Student: The site features an aspartate beside a histidine on a short helical turn. It belongs to a SET domain-containing protein-lysine N-methyltransferase from a Verrucomicrobiota bacterium, and the binder is an antibody Fv.

Target: MKPYKIEVKPSLGRGRGVFAIQPISRDELIESCPVIRFEPRNTAVLEATPLHDYLYSWSNDYREVAIALGYGSLYNHSDEPNALYHTNRNRNAIDFIATRPIAAGEEVTISYIDSSDSSKKLWFKVV

Starting design: VH: QVQLQQSGAELVRAGSSVKMSCKASGYIFILNRINWVKQRPGQGLEWIGYINPFWEVPSYNEKFKGKTTLTVDRSSSTAYMQLRSLTSEDAAVYFCARQQRLSRNEPGYYFDSWGQGTTLTVSS VL: DIQMTQTTSSLSASLGDRVTISCRASQDIDNYLNWYQQKPDGTVKLLIYYASNLHSGVPSRFSGSGSGTDYSLTISNLEHEDIATYFCQQLDYSRATFGGGTKLEIK

Backbone model:
Amino acid sequence: MKPYKIEVKPSLGRGRGVFAIQPISRDELIESCPVIRFEPRNTAVLEATPLHDYLYSWSNDYREVAIALGYGSLYNHSDEPNALYHTNRNRNAIDFIATRPIAAGEEVTISYIDSSDSSKKLWFKVV
Amino acid sequence: QVQLQQSGAELVRAGSSVKMSCKASGYIFILNRINWVKQRPGQGLEWIGYINPFWEVPSYNEKFKGKTTLTVDRSSSTAYMQLRSLTSEDAAVYFCARQQRLSRNEPGYYFDSWGQGTTLTVSS
Amino acid sequence: DIQMTQTTSSLSASLGDRVTISCRASQDIDNYLNWYQQKPDGTVKLLIYYASNLHSGVPSRFSGSGSGTDYSLTISNLEHEDIATYFCQQLDYSRATFGGGTKLEIK
């Protein structure tokens, strides 16, 4: 069994964050987080709860959403992230993958605007 | 940088409707709720509600549920507020404001950018 | 619903003074409390968020304090540009409520 390379601890000025406890290589799978999916009819209910900040888009039409389990809801945003997330529909999961080497003790960060996902690009690039 | 540009002053007859706009620039529009705030002359600020442009889902202060409709046009980065069945009590300045949170895990929300306000006058 | 009360609706002070504006919540709001400044021309800007955090670009003479139901905004070394109305606000994931405002004037 391979040990987890990450831990949750306080992130200065950002509440909690996910941190590497040992080096993580570029393109390494950091975590594969099972999801709870929600149908479009649930959006108004979810919006009225604290969960509205933790939703991932699950479908290209923006209608289906998911909550990531494991540490998947705890990754902080950075304008210069060291990881990306990918919706893995076959495994019903969100995979977090390093985009560059991550040192032990370094915070693992993503972009809440994931340009590597074509459905996300559609949502943010209406220019 | 971040700007919320509101539509111009309105003079509208009692009983009719009005729709005002709030055009956002300098950030990615769908990432943040847009809130609306009412201020009658010599009065304080009163929260109307918000809309989440990502889902296009509004939420209202119960006082305003029958009075207001909040919508967005994501392609133009513009939020709209429609007020119906206007009375003299609707005469006010209306602000839009961007709701911000730096990170999912950071505590607290705040309105970090405000529009300049739209003045509504209601004629009898 | 949470009510936010600013008992002092108007306050006069001299340049260089230290002033404190109070805000009380009808229930514990767990520091979900913000302060805004509205200038005489009507423009509104954020000063303090989460009870005590100074927003970027706000002069350090502004500070926020308090917890539970009782909160304060303090302006040290009052300047002419500080003529404004100050509003506290409770804001959580779903609802916002403003205090009635405190208008600050210079003698």
């Amino acid at each position: 069994m391979k040990p987890y390379k990450i831990e949750v601890k306080p992130s200065l000025g950002r509440g909690r964050g996910v941190f590497a406890i040992q080096p993580i290589s570029r393109d390494e799978l950091i975590e594969s987080c099972p999801v709870i999916r929600f149908e479009p009819r649930n959006t108004a209910v979810l919006e009225a709860t604290p969960l509205h900040d933790y939703l991932y888009s699950w479908s290209n039409d923006y209608r289906e959403v998911a909550i990531a389990l494991g540490y998947g809801s705890l990754y902080n945003h950075s304008d210069e992230p060291n990881a990306l997330y990918h919706t893995n529909r076959n495994r019903n999961a969100i995979d977090f993958i390093a985009t560059r080497p991550i040192a032990a003790g370094e915070e693992v960060t993503i972009s809440y605007i994931d340009s590597s996902d074509s459905s996300k690009k559609l949502w943010f690039k209406v220019v | 940088q971040v700007q919320l540009q509101q539509s111009g002053a309105e003079l509208v007859r009692a009983g009719s409707s009005v729709k005002m706009s709030c055009k956002a620039s300098g950030y990615i529009f769908i990432l943040n709720r847009i809130n609306w705030v009412k201020q009658r002359p010599g009065q304080g600020l009163e929260w109307i509600g918000y809309i989440n442009p990502f889902w296009e889902v509004p939420s209202y202060n119960e006082k305003f549920k029958g009075k207001t409709t909040l919508t967005v046009d994501r392609s133009s980065s513009t939020a709209y507020m429609q007020l119906r069945s206007l009375t003299s009590e609707d005469a006010a300045v209306y602000f839009c404001a961007r709701q911000q949170r730096l990170s999912r895990n950071e505590p607290g929300y705040y309105f970090d950018s405000w529009g300049q306000g739209t003045t509504l006058t209601v004629s009898s | 619903d949470i009510q936010m009360t600013q008992t002092t609706s108007s306050l006069s002070a001299s340049l260089g003074d230290r002033v404190t504006i109070s805000c009380r919540a009808s229930q514990d709001i767990d520091n979900y409390l913000n302060w805004y400044q509205q200038k005489p021309d009507g423009t509104v800007k954020l000063l303090i968020y989460y009870a005590s955090n100074l927003h970027s670009g706000v002069p350090s003479r502004f500070s926020g304090s308090g917890s539970g139901t009782d909160y304060s905004l303090t302006i040290s070394n009052l300047e002419h540009e500080d003529i404004a109305t100050y509003f506290c606000q409770q804001l959580d994931y779903s609802r916002a409520t403003f205090g009635g405002g405190t208008k600050l004037e210079i003698k």

Tutor: That pair is Asp53 and His52. Binder residues carry H: or L: for the heavy or light chain, target residues have no prefix, and numbering is sequential along each chain. All structures and effects on binding here are computed, not measured.

Student: Is L:Tyr93→Phe predicted to be better than the start, worse, or a tie?

Tutor: A tie. Either ring in this CDR-L3 position rests against Ala48, Thr49 and Pro50, so the hydroxyl seems dispensable. The starting design remains the baseline.

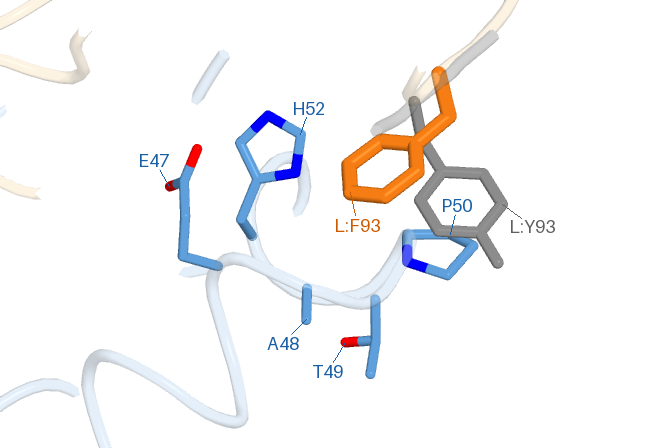
L:Tyr93→Phe near Ala48, Thr49 and Pro50, with the old side chain gray, the new one orange and target residues blue. Throughout, dashed lines are the polar contacts of just the one model drawn; the text goes by what most predictions agree on, which may be fewer bonds.

Student: Would H:Phe29→Ser tighten or loosen the predicted grip?

Tutor: Tighten it, and this becomes the baseline. The CDR-H1 phenylalanine has no steady target contact, and serine only grazes Tyr112 and Ile113. But the pose shifts: H:Tyr27 reaches Ile113 and Phe124, and H:Leu31 meets Asp53, while H:Ile28 leaves Ile113. Removing bulk may let the loop settle differently.

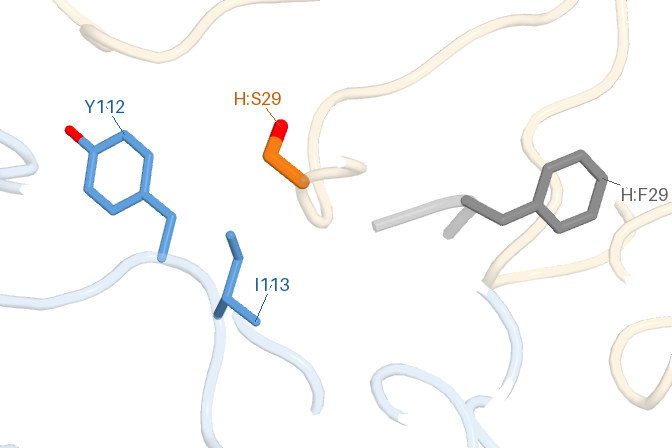
H:Phe29→Ser near Tyr112 and Ile113, with the old binder laid onto the new pose.

Student: Would H:Tyr27→His hurt binding?

Tutor: No, it is expected to hold steady. The smaller CDR-H1 ring keeps Ile113 and loses Phe124, suggesting that the latter contact matters little. The baseline keeps tyrosine.

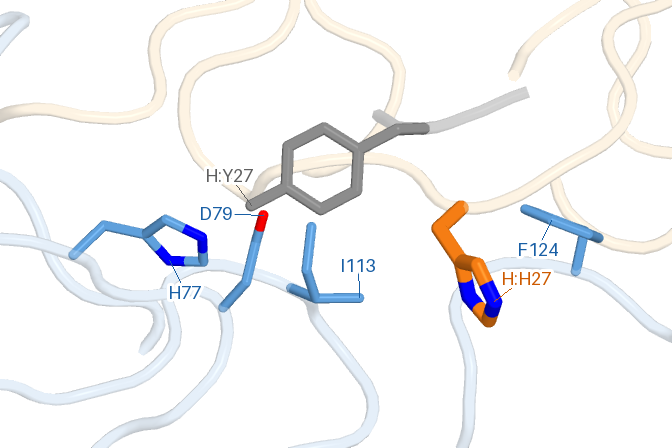
H:Tyr27→His, shown with His77, Asp79, Ile113 and Phe124.

Student: How would you tag H:Leu102→Asp?

Tutor: Predicted better, so it carries forward. In CDR-H3, leucine lies against His77, whereas aspartate just brushes Gly13. The benefit is probably indirect: H:Arg33 gains a salt bridge to Asp53 and trades a hydrogen bond to Glu47's backbone for one to His52's, and H:Ile30 meets Tyr112.

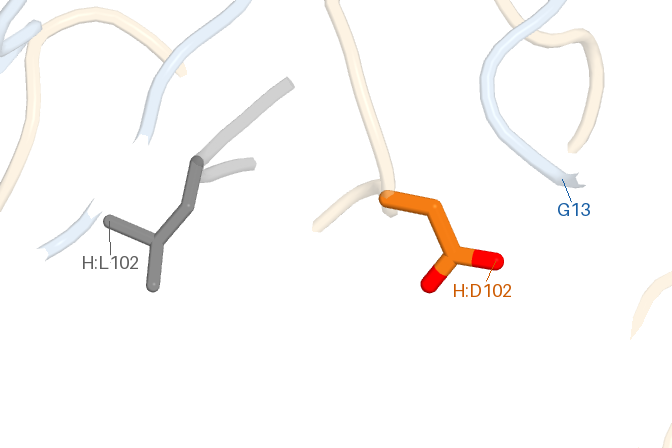
H:Leu102→Asp near Gly13, with the old binder laid onto the new pose.

Student: Does H:Gln99→Arg make the modelled grip tighter or looser?

Tutor: Tighter, and it joins the baseline. Glutamine makes no lasting target contact from this CDR-H3 position. The longer, positive arginine forms a salt bridge with Asp53 and a hydrogen bond with His52, which plausibly explains the gain. H:Tyr109 also switches its hydrogen bond from His52 to Asp53.

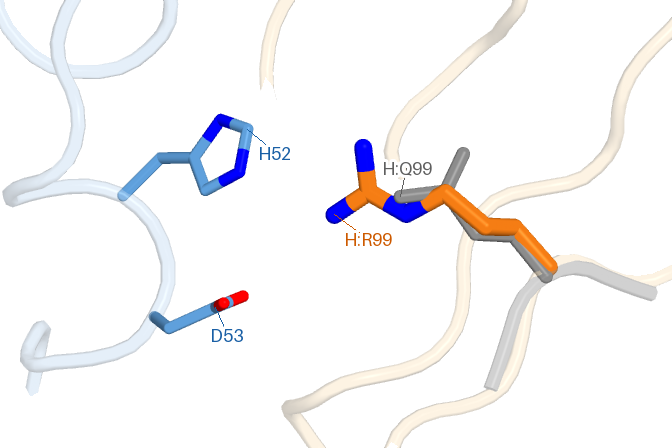
H:Gln99→Arg beside His52 and Asp53.

Student: Does binding suffer with H:Leu31→Lys?

Tutor: Yes, the predicted loss is large, so leucine stays. Both side chains touch Asp53 and Tyr112 from CDR-H1, and lysine adds a hydrogen bond to Leu55's backbone. However, neighbouring H:Ile30 loses its packing and backbone hydrogen bond with Tyr112. Lysine forms no salt bridge, so its charge may be poorly compensated in this snug spot.

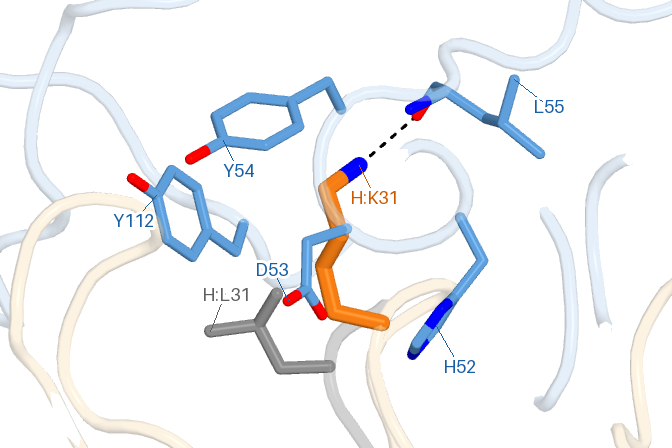
H:Leu31→Lys among His52, Asp53, Tyr54, Leu55 and Tyr112.

Student: Better, worse or a tie for H:Ser29→Asn?

Tutor: Worse, by prediction, and serine stays. Serine now sits against Tyr112, as does asparagine. H:Trp55 loses Ser57, but other contacts appear, so the cause is unclear. Since serine also outdoes phenylalanine, small size may suit this position.

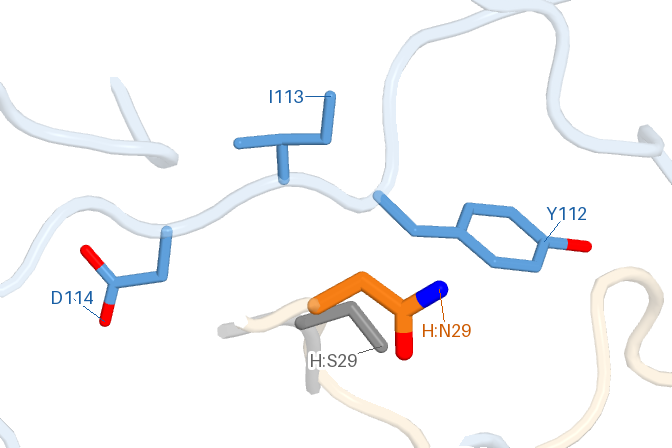
H:Ser29→Asn near Tyr112, Ile113 and Asp114.

Student: Would H:Arg104→Pro strengthen or slacken the hold?

Tutor: It is computed to slacken it, so arginine remains. This CDR-H3 arginine lies against Tyr54 and Tyr112 and hydrogen-bonds to Tyr56 and Asp53's backbone. Proline keeps the packing and a backbone bond to Tyr54, but its side chain cannot donate hydrogen bonds. The pose also shifts, taking H:Ser29 and H:Ile30 off Tyr112. Both changes probably contribute.

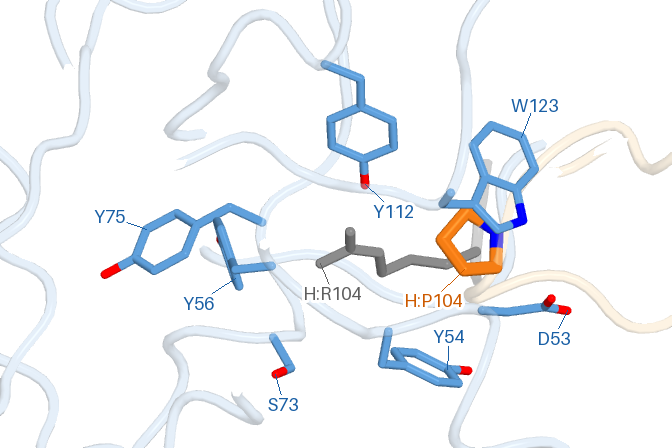
H:Arg104→Pro, shown with Asp53, Tyr54, Tyr56, Tyr112 and Trp123.

Student: Is there a cost to H:Gln100→Tyr?

Tutor: Yes, predicted binding weakens, and the baseline stands. Neither residue steadily touches the target, and H:Asp102 even gains a salt bridge to Arg14. The contacts don't explain this result.

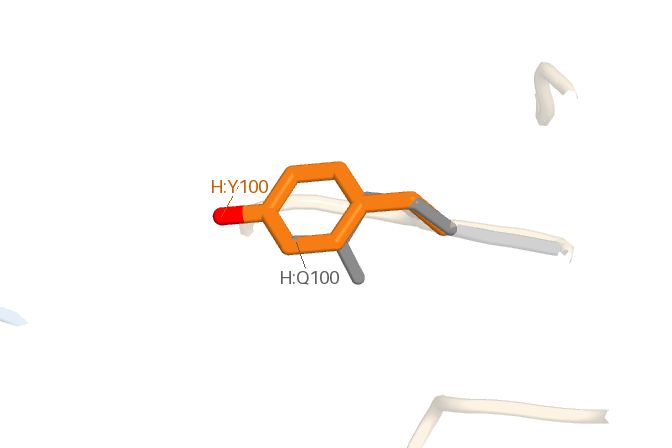
H:Gln100→Tyr, with no target residue close enough to be drawn.

Student: What is the verdict on H:Asn105→Ser?

Tutor: Predicted worse, so it is dropped. The CDR-H3 asparagine nestles against Gly15, Arg16 and Leu74, hydrogen-bonding to Asn76 and the backbones of Arg16 and Leu74. Serine keeps only the Arg16 bond, probably being too short to bridge these partners. H:Arg33 also loses its salt bridge to Asp53.

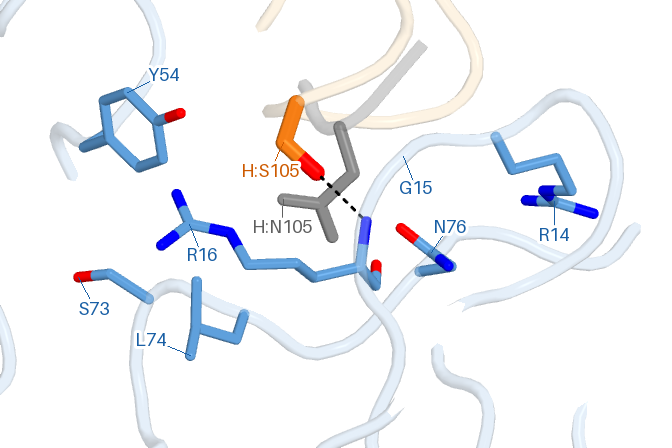
H:Asn105→Ser near Gly15, Arg16, Leu74 and Asn76.

Student: Would the grip tighten or loosen with H:Arg101→Tyr?

Tutor: It loosens greatly in the prediction, so arginine is kept. Its salt bridge from CDR-H3 to Asp53 disappears, and the neutral tyrosine only skims Tyr112. H:Arg33 loses its own bridge to Asp53 too. New packing on Trp123, Phe124 and Val126 apparently cannot replace those charge pairs.

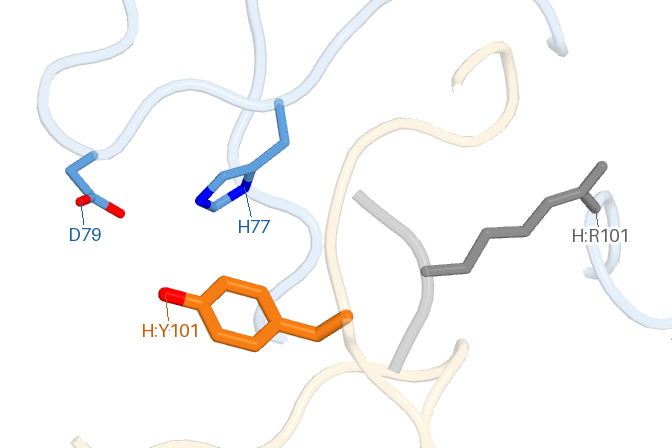
H:Arg101→Tyr, shown with His77 and Asp79, with the old binder laid onto the new pose.

Student: Would H:Val57→Ala harm binding?

Tutor: Yes, it is expected to be far weaker, and valine stays. From CDR-H2, valine presses against the helix at Ala44 and Glu47, while alanine scarcely reaches Thr43 and Glu47. The branched side chain likely fills a gap that a lone methyl leaves open.

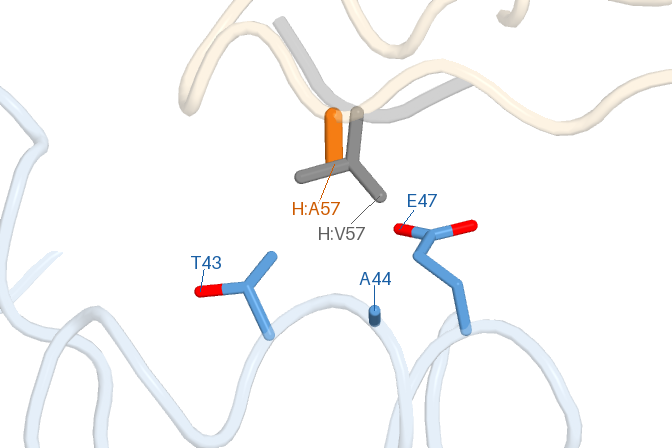
H:Val57→Ala beside Thr43, Ala44 and Glu47.

Student: Which tag fits H:Asn105→Trp?

Tutor: Worse, as modelled, so asparagine remains. Tryptophan still contacts Gly15, Arg16 and Leu74 but makes none of the hydrogen bonds. Together with the serine result, this suggests that the spot needs an amide's reach and bonding pattern, which bulk cannot supply.

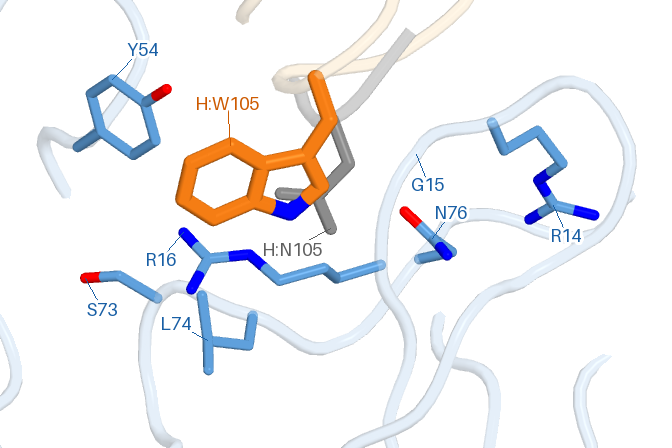
H:Asn105→Trp near Gly15, Arg16, Leu74 and Asn76.

Student: And would H:Tyr109→Gly firm up or loosen the hold?

Tutor: The prediction is looser, so tyrosine stays. This CDR-H3 residue leans on Asp53 and hydrogen-bonds to it, whereas glycine makes no steady contact. H:Arg99 also loses its bond to His52, so the ring may help organize its neighbours.

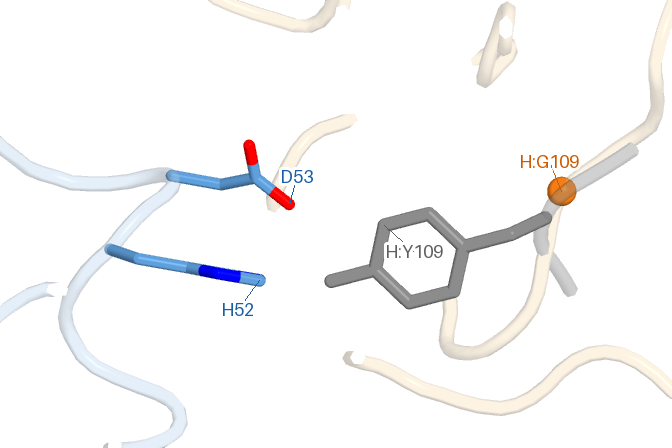
H:Tyr109→Gly near His52 and Asp53.

Student: Which design comes out best overall?

Tutor: The one carrying the substitutions H:Phe29→Ser/H:Leu102→Asp/H:Gln99→Arg. It is predicted to bind far better than the start, with moderate confidence in the modelled interface.

Final design: VH: QVQLQQSGAELVRAGSSVKMSCKASGYISILNRINWVKQRPGQGLEWIGYINPFWEVPSYNEKFKGKTTLTVDRSSSTAYMQLRSLTSEDAAVYFCARRQRDSRNEPGYYFDSWGQGTTLTVSS VL: DIQMTQTTSSLSASLGDRVTISCRASQDIDNYLNWYQQKPDGTVKLLIYYASNLHSGVPSRFSGSGSGTDYSLTISNLEHEDIATYFCQQLDYSRATFGGGTKLEIK

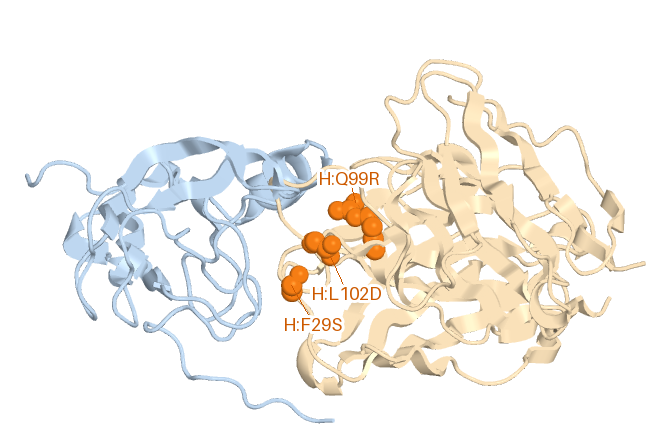
The final complex, with the target pale blue, the binder pale orange and side chains that differ from the start as orange spheres.

Student: So what does this target want from a binder?

Tutor: The predictions favor positive charge and hydrogen-bond donors around Asp53 and His52, supplied by H:Arg99, H:Arg101 and H:Tyr109. H:Arg33 joins them and also bridges to Glu47, though no trial varies it. They favor H:Arg104 among the target's tyrosines and the amide of H:Asn105 between Arg16, Leu74 and Asn76.

Nonpolar packing suits H:Leu31 against Tyr112 and H:Val57 against the helix, while H:Ser29 and H:Asp102 seem to help indirectly. H:Tyr27 and L:Tyr93 each tolerate the alternative ring tried.

The predictions argue most strongly against removing the charge of H:Arg101, shrinking H:Val57 or replacing H:Leu31 with lysine. They also disfavor enlarging H:Ser29, putting tyrosine in place of H:Gln100, and giving up CDR-H3's hydrogen bonds for packing alone.